The target was the urease accessory protein UreE from Cyanophyceae.

Target sequence: MVVLTRRLAPDSQAAVIGILPLTADERTRSRYRHDLPDGSVVFLQLPRGTVLQDGDLLQADDGQQLRVSAKPEPVLTVTAATPLALMLATYHLGNRHVPLEVTDHYLRLAPDSVLQAMLVEQLQVQVKEEMAPFCPQAGAYQHHAHTHDDHRHDHHHHH

Starting minibinder: SLRERYAEQLRELERAGVGSPRTMREIRRQLRIWRRSGTAEAYRDFKFDFDKLLAANADNPVVRAILNR

Predicted starting complex, target first:
Amino acid sequence: MVVLTRRLAPDSQAAVIGILPLTADERTRSRYRHDLPDGSVVFLQLPRGTVLQDGDLLQADDGQQLRVSAKPEPVLTVTAATPLALMLATYHLGNRHVPLEVTDHYLRLAPDSVLQAMLVEQLQVQVKEEMAPFCPQAGAYQHHAHTHDDHRHDHHHHH
Amino acid sequence: SLRERYAEQLRELERAGVGSPRTMREIRRQLRIWRRSGTAEAYRDFKFDFDKLLAANADNPVVRAILNR
Repeated sequence: MVVLTRRLAPDSQAAVIGILPLTADERTRSRYRHDLPDGSVVFLQLPRGTVLQDGDLLQADDGQQLRVSAKPEPVLTVTAATPLALMLATYHLGNRHVPLEVTDHYLRLAPDSVLQAMLVEQLQVQVKEEMAPFCPQAGAYQHHAHTHDDHRHDHHHHH
Repeated sequence: SLRERYAEQLRELERAGVGSPRTMREIRRQLRIWRRSGTAEAYRDFKFDFDKLLAANADNPVVRAILNR
């Protein structure tokens, strides 16, 4: 059993005992049991609200370290013929509070048939369903984690 | 009920001396919260610490019996 209690910034030279592949959702879970393929178990016990990034190091009390990797998962990858079209798609998805990975070449979001139809039919951008790493942009909405089942909340969804 | 089954398992573990008194008080507190609220969040909080207790004490005969049920 390994209990990981600290998050450290990426260090490609760090001596790690393994790689911990986590989806975007799993990287938001500060208290999380993860079962490895070899039957061993890892417990993430990080300060509440900790959001892990691809490449982060997790450290146990005995100093052993694992490296986080962004596990390929189902995504929608959005591309457009012009940078303006991609910016407009970003604006409309942001208005809907959609967690997005934003780059100058593509956007990524979790699969959603309603959003896919809007993107293709109304915004006329290209959308590809694929397995890829998903690294949504950090933002005020993601820091609150209101919809996360593994979080305790003491405030209401009223604003 | 599932909640009653977990309560009995915690009593078995406590009688067997599994876990520190501080750890056992916290797990019992989480179980009470889940029993009263019934929410998925409360269950996950309880289950995280319960599973960690079992994993940390896997050599204990009472723990092994619970894991084999």

All structures and binding outcomes here were computed by prediction, and none was measured.

With p.Asp49Trp+p.Asp51Ile, the first mutant was predicted to bind far worse than the starting design. Both aspartates sat on the binder's third helix, where Asp49 formed a salt bridge with target Arg31, while Asp51 paired with target Arg33 and lay against target Phe43. The mutant could not be placed reliably on the target. Hydrophobic side chains cannot balance arginine's charge, which probably mattered, though the two losses could not be separated.

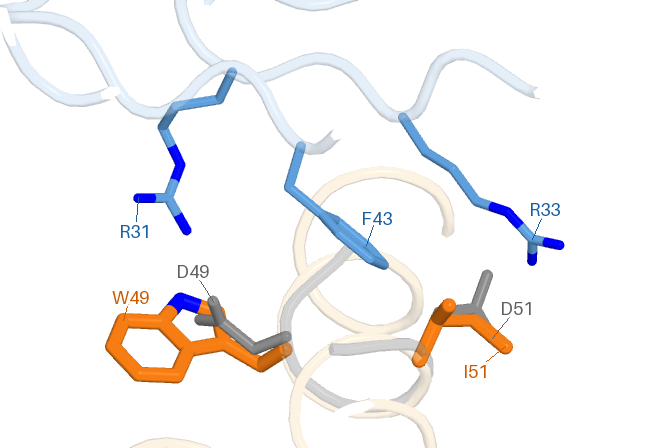
The p.Asp49Trp+p.Asp51Ile mutant laid onto the earlier pose near target Arg31, Arg33 and Phe43, with old side chains gray, new ones orange and target residues blue. Here and below, any dashes link polar atoms that lie close in one sampled model; the text goes by what most predictions agree on, which may be fewer bonds.

The p.Arg3Ile+p.Ala55Phe mutant bound far better in the prediction and became the current lead. Position 3, on the first helix, had no stable contact before or after. On the third helix, Ala55 had touched target Met1 and Phe43, and the larger phenylalanine also reached target Arg33 and Val41. Fuller coverage of this largely nonpolar patch was the likeliest source of the gain, although neither substitution was tested alone. A salt bridge between binder Asp45 and target Arg48 disappeared.

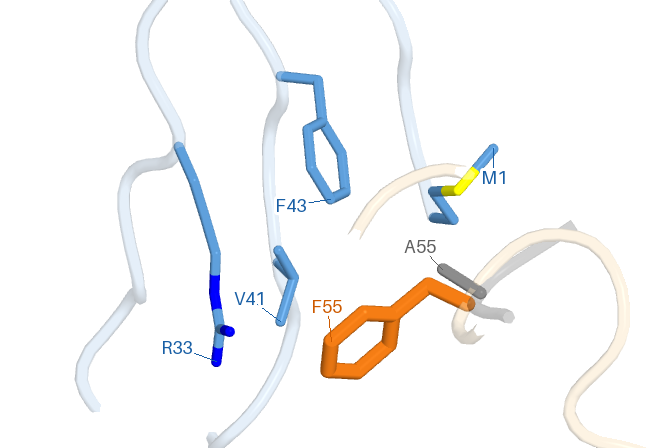
The p.Ala55Phe substitution beside target Met1, Arg33, Val41 and Phe43.

Placed in the current lead, p.Asp45Tyr+p.Phe55Leu sharply weakened predicted binding. Binder Asp45 had only grazed target Arg31, whereas tyrosine rested against it and made a backbone hydrogen bond. Leu55 kept target Met1, Val41 and Phe43 but missed Arg33, against which binder Asp51 also stopped packing. The new contacts apparently did not make up for losing the ring, the negative charge, or both.

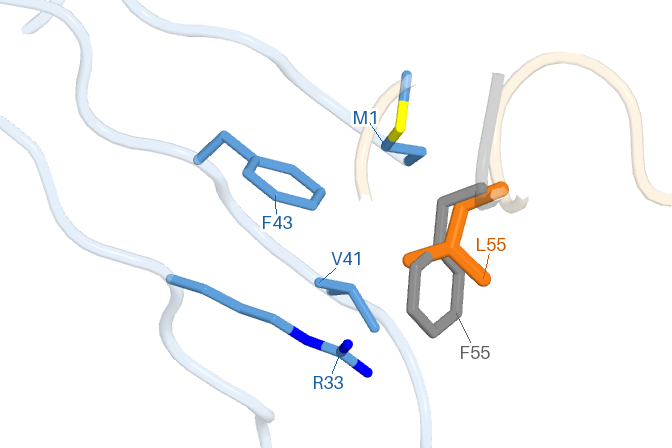
The p.Phe55Leu substitution with target Met1, Arg33, Val41 and Phe43.

The computed effect of p.Ser37Thr+p.Lys52Leu on binding was about neutral, so the current lead stayed. Position 37, on the second helix, remained away from the interface. On the third, Leu52 preserved the lysine's contact with target Phe43 but gave up its hydrogen bond to target Gln45, suggesting that this bond was dispensable. Binder Asp45 regained target Arg48, while binder Ala56 lost target Met1.

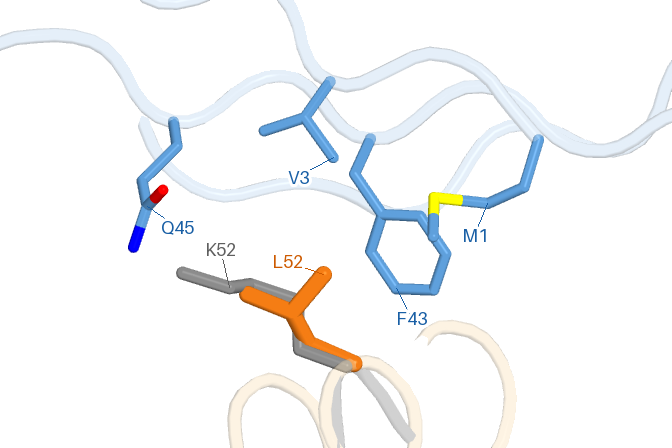
The p.Lys52Leu substitution near target Met1, Val3, Phe43 and Gln45, with the old binder laid onto the new pose.

Against p.Arg44Lys+p.Asp49Gly, the current lead remained much the better predicted binder. Lys44, on the third helix, avoided the arginine's close approach to the like-charged target Arg29, but Gly49 surrendered the salt bridge to target Arg31. That loss, perhaps compounded by glycine's tendency to destabilize helices, was the more plausible cause. Recovery of the bridge between binder Asp45 and target Arg48 did not rescue the mutant.

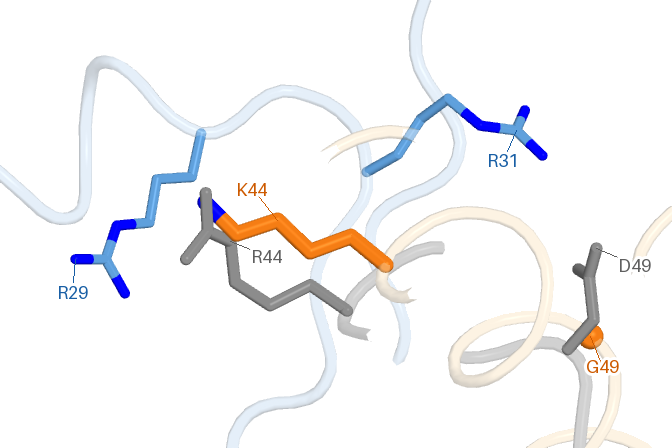
The p.Arg44Lys+p.Asp49Gly substitutions with target Arg29 and Arg31.

The p.Phe48Tyr+p.Asp51Ser mutant was dropped, with far poorer predicted binding. Binder Phe48, on the third helix, had nestled among the target's strand residues Arg31, Tyr32, Phe43, Leu44 and Gln45. Tyrosine added a hydroxyl in this crowded spot, while serine removed the charge facing target Arg33. No dependable pose emerged to show which mattered more.

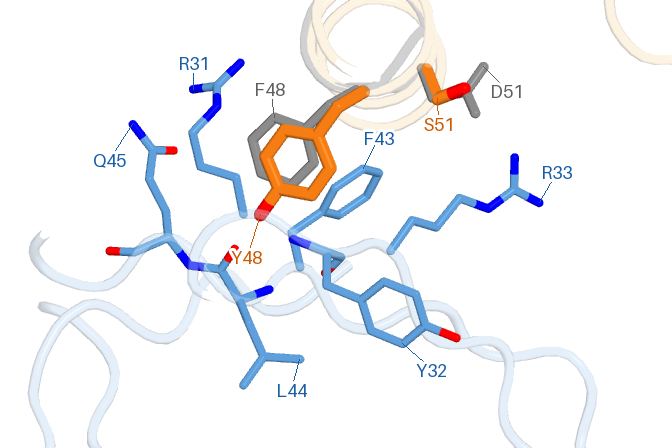
The p.Phe48Tyr+p.Asp51Ser mutant laid onto the earlier pose, with target Arg31, Tyr32, Arg33, Phe43, Leu44 and Gln45.

Introducing p.Ile3Ala+p.Met24Ile+p.Tyr43Arg+p.Lys52Leu left predicted binding roughly where it was, and none was retained. The first three positions, one on each helix, had no lasting target contact in either form. Leu52 again kept target Phe43 without bonding to Gln45. The tolerance of Ala3 also supported Phe55 as the source of the earlier gain.

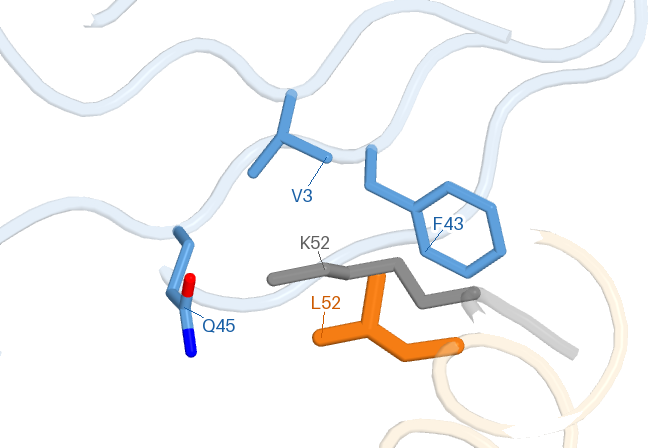
The p.Lys52Leu substitution beside target Val3, Phe43 and Gln45.

The effect of p.Asp45Phe+p.Phe55Met was a large reduction in modelled binding. Phe45 lay against target Arg31 and His159 and made a backbone hydrogen bond to the former. Met55, like leucine before it, held target Met1, Val41 and Phe43 but not Arg33. A flat ring may suit the arginine's planar end better than an aliphatic chain does, but both mutants had also lost Asp45.

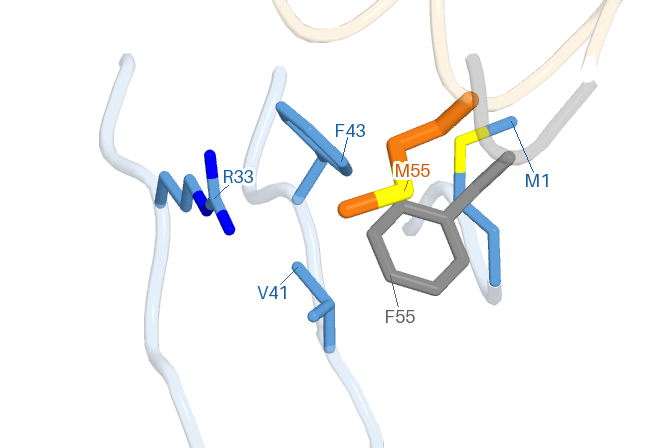
The p.Phe55Met substitution with target Met1, Arg33, Val41 and Phe43.

With p.Gln30Leu+p.Lys47His, the mutant was expected to bind worse than the current lead. Binder Gln30, on the second helix, had brushed target Arg31, and binder Lys47, on the third, had stood near the like-charged target Arg33. Neither replacement made a consistent contact. Binder Asp51 lost its packing against Arg33, while binder Asp45 regained target Arg48. Removing an apparent repulsion should have helped, so the contacts did not clearly explain the decline.

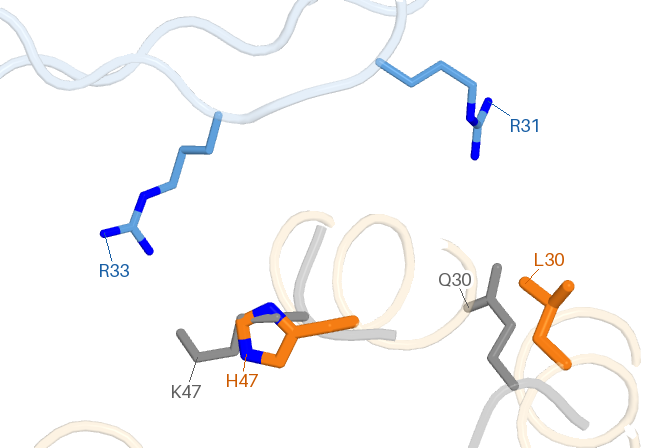
The p.Gln30Leu+p.Lys47His substitutions with target Arg31 and Arg33.

The p.Asp45His+p.Lys47Arg+p.Phe48Tyr+p.Lys52Gly mutant bound far worse in the model and was discarded. It removed an acid near target Arg31, kept a positive charge near target Arg33, altered the central ring and deleted a side chain that had covered target Phe43. Its position on the target was uncertain, and no single substitution could be blamed.

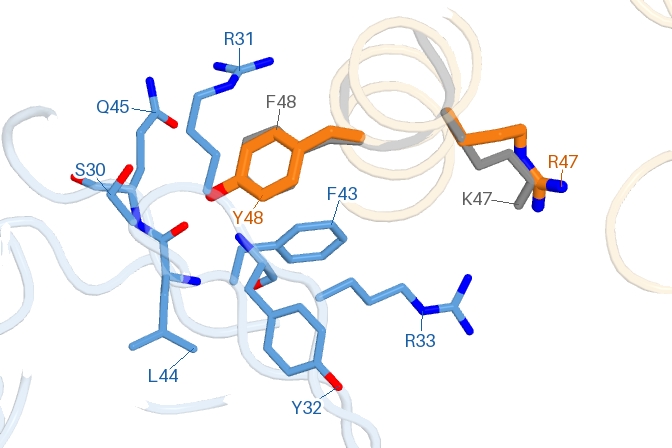
The p.Lys47Arg and p.Phe48Tyr substitutions laid onto the earlier pose, near target Arg31, Tyr32, Arg33 and Phe43.

In the current lead, p.Asp45Ala+p.Lys52Phe shifted predicted binding strongly downward. Ala45 lost the aspartate's light touch on target Arg31. Phe52 spread across target Met1, Val3, Phe43 and Gln45, but binder Phe55 and Ala56 both lost Met1. The new ring may have competed with its neighbors for that surface, and the missing acid may also have contributed.

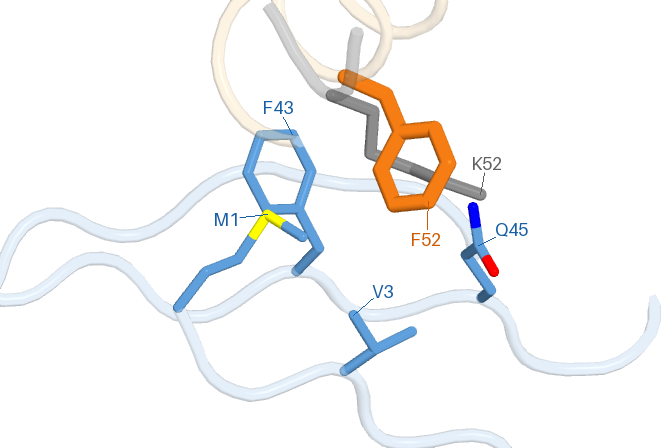
The p.Lys52Phe substitution with target Met1, Val3, Phe43 and Gln45.

For p.Ser20Gly+p.Phe48Arg+p.Asp49Arg+p.Phe55Glu, the computed effect was a steep loss of binding. Binder Ser20 lay in a loop without regular target contact. The other substitutions exchanged both interface rings for charged side chains and reversed the charge facing target Arg31. No credible pose was found, consistent with lost nonpolar packing and added repulsion.

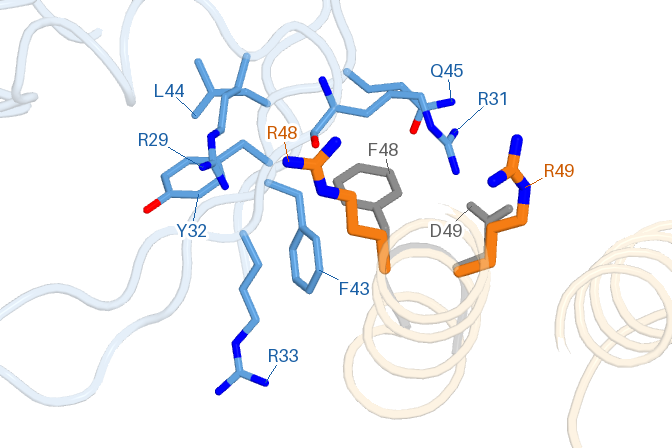
The p.Phe48Arg and p.Asp49Arg substitutions laid onto the earlier pose, near target Arg29, Arg31, Arg33 and Phe43.

Compared with p.Phe48Tyr+p.Lys52Arg, the current lead was still the better predicted binder. Tyr48 kept most of the phenylalanine's neighbors and hydrogen-bonded to the backbone of target Leu44, but no longer packed against target Gln45. Arg52 maintained the lysine's contacts and added target Val3, while binder Ala56 lost target Met1. The new hydrogen bond may not have repaid the cost of burying a hydroxyl, although the arginine could also have been responsible.

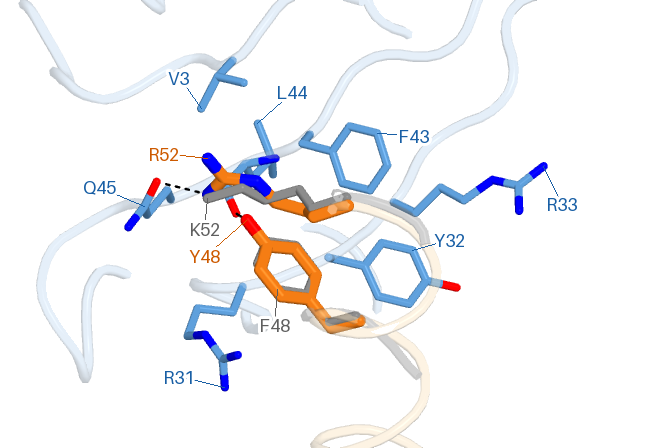
The p.Phe48Tyr+p.Lys52Arg substitutions with target Val3, Arg31, Tyr32, Phe43, Leu44 and Gln45.

The p.Phe48Asp+p.Asp51Phe+p.Lys52Phe+p.Phe55Val mutant was set aside, its predicted binding far weaker. It put a charge in the central ring's place, removed the acid paired with target Arg33, and enlarged position 52 while shrinking position 55. It had no trustworthy pose, suggesting that rings elsewhere on the helix could not stand in for the original arrangement.

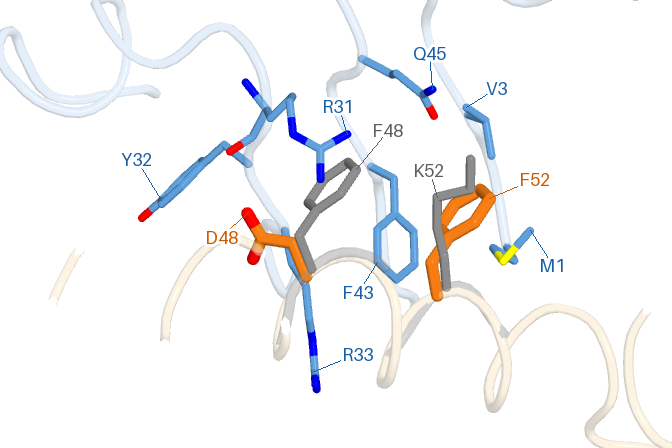
The p.Phe48Asp and p.Lys52Phe substitutions laid onto the earlier pose, near target Met1, Val3, Arg31, Tyr32, Phe43 and Gln45.

Adding p.Asp45Glu+p.Phe48Met+p.Asp49Arg+p.Lys52Ser greatly reduced expected binding. Glu45 conserved the charge, but Met48 lacked the ring, Arg49 set a positive charge where target Arg31 had found a partner, and Ser52 offered little to cover target Phe43. Without a well-defined complex, these explanations remained tentative.

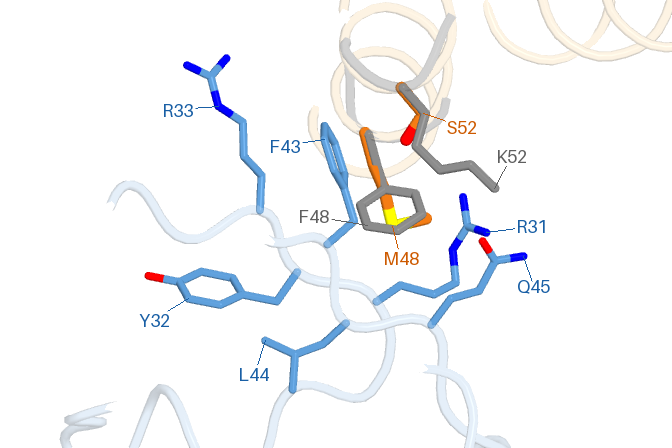
The p.Phe48Met and p.Lys52Ser substitutions laid onto the earlier pose, near target Arg31, Tyr32, Phe43, Leu44 and Gln45.

The effect of p.Phe48His+p.Lys52Ile was a major drop in predicted binding, and the pose was unresolved. Histidine offered a smaller, more polar ring to the site between target Arg31 and Phe43. Since leucine had been tolerated at binder position 52, His48 was the stronger suspect, though isoleucine's branching near the backbone might also have fitted poorly.

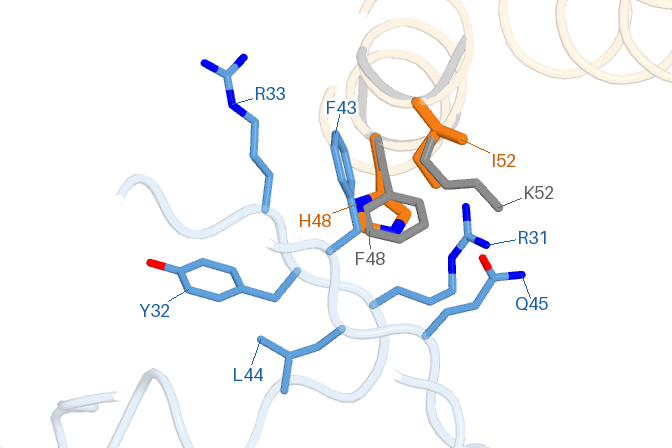
The p.Phe48His+p.Lys52Ile mutant laid onto the earlier pose, with target Arg31, Tyr32, Phe43, Leu44 and Gln45.

With p.Ser37Thr+p.Arg44Glu+p.Lys52Leu+p.Ala56Ser, the current lead was outperformed in predicted binding, and all four substitutions were carried forward. Thr37 stayed clear of the target, Leu52 kept target Phe43 without the Gln45 bond, and Ser56 only skimmed target Met1, against which alanine had packed. Glu44 made no stable contact but removed the positive charge near target Arg29, and binder Asp45 now bridged to both target Arg31 and Arg48. Because Thr37 and Leu52 together had been neutral, the gain probably involved Glu44 or Ser56, with a better charge match the more natural explanation.

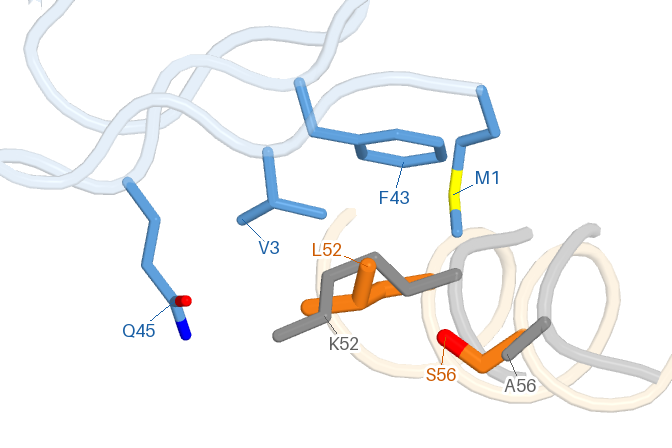
The p.Lys52Leu and p.Ala56Ser substitutions with target Met1, Val3, Phe43 and Gln45.

This mutant was the best overall, with a confidently modelled interface and far better predicted binding than the start. It carried p.Arg3Ile+p.Ser37Thr+p.Arg44Glu+p.Lys52Leu+p.Ala55Phe+p.Ala56Ser.

Final sequence: SLIERYAEQLRELERAGVGSPRTMREIRRQLRIWRRTGTAEAYEDFKFDFDLLLFSNADNPVVRAILNR

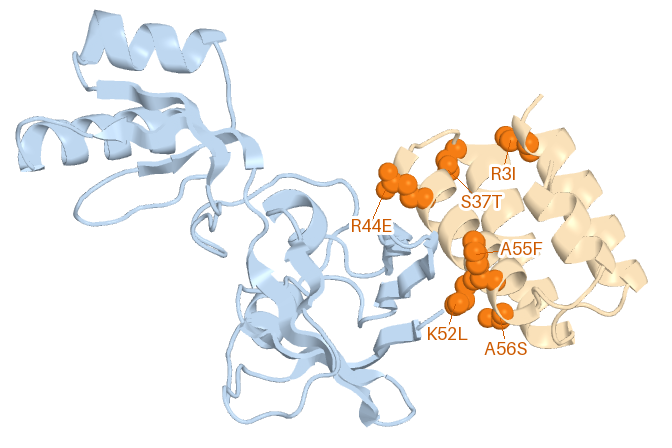
The final complex, with the target pale blue, the binder pale orange and side chains that differ from the start as orange spheres.

The predictions favored a helix presenting two phenylalanines to the target's strands: binder Phe48 among target Arg31, Tyr32, Phe43, Leu44 and Gln45, and binder Phe55 over target Met1, Arg33, Val41 and Phe43. Around them, they favored acids facing the target's arginines, with binder Asp49 at Arg31, Asp51 at Arg33, and Asp45 at Arg31 and Arg48. Binder position 52 accepted lysine or leucine against target Phe43, and glutamate at binder position 44 may have helped.

They argued against replacing either ring or any of those three aspartates, and probably against a bulky ring at position 52. Every mutant that did so fared worse, even when it gained contacts, although each carried several substitutions, so these preferences remained inferences.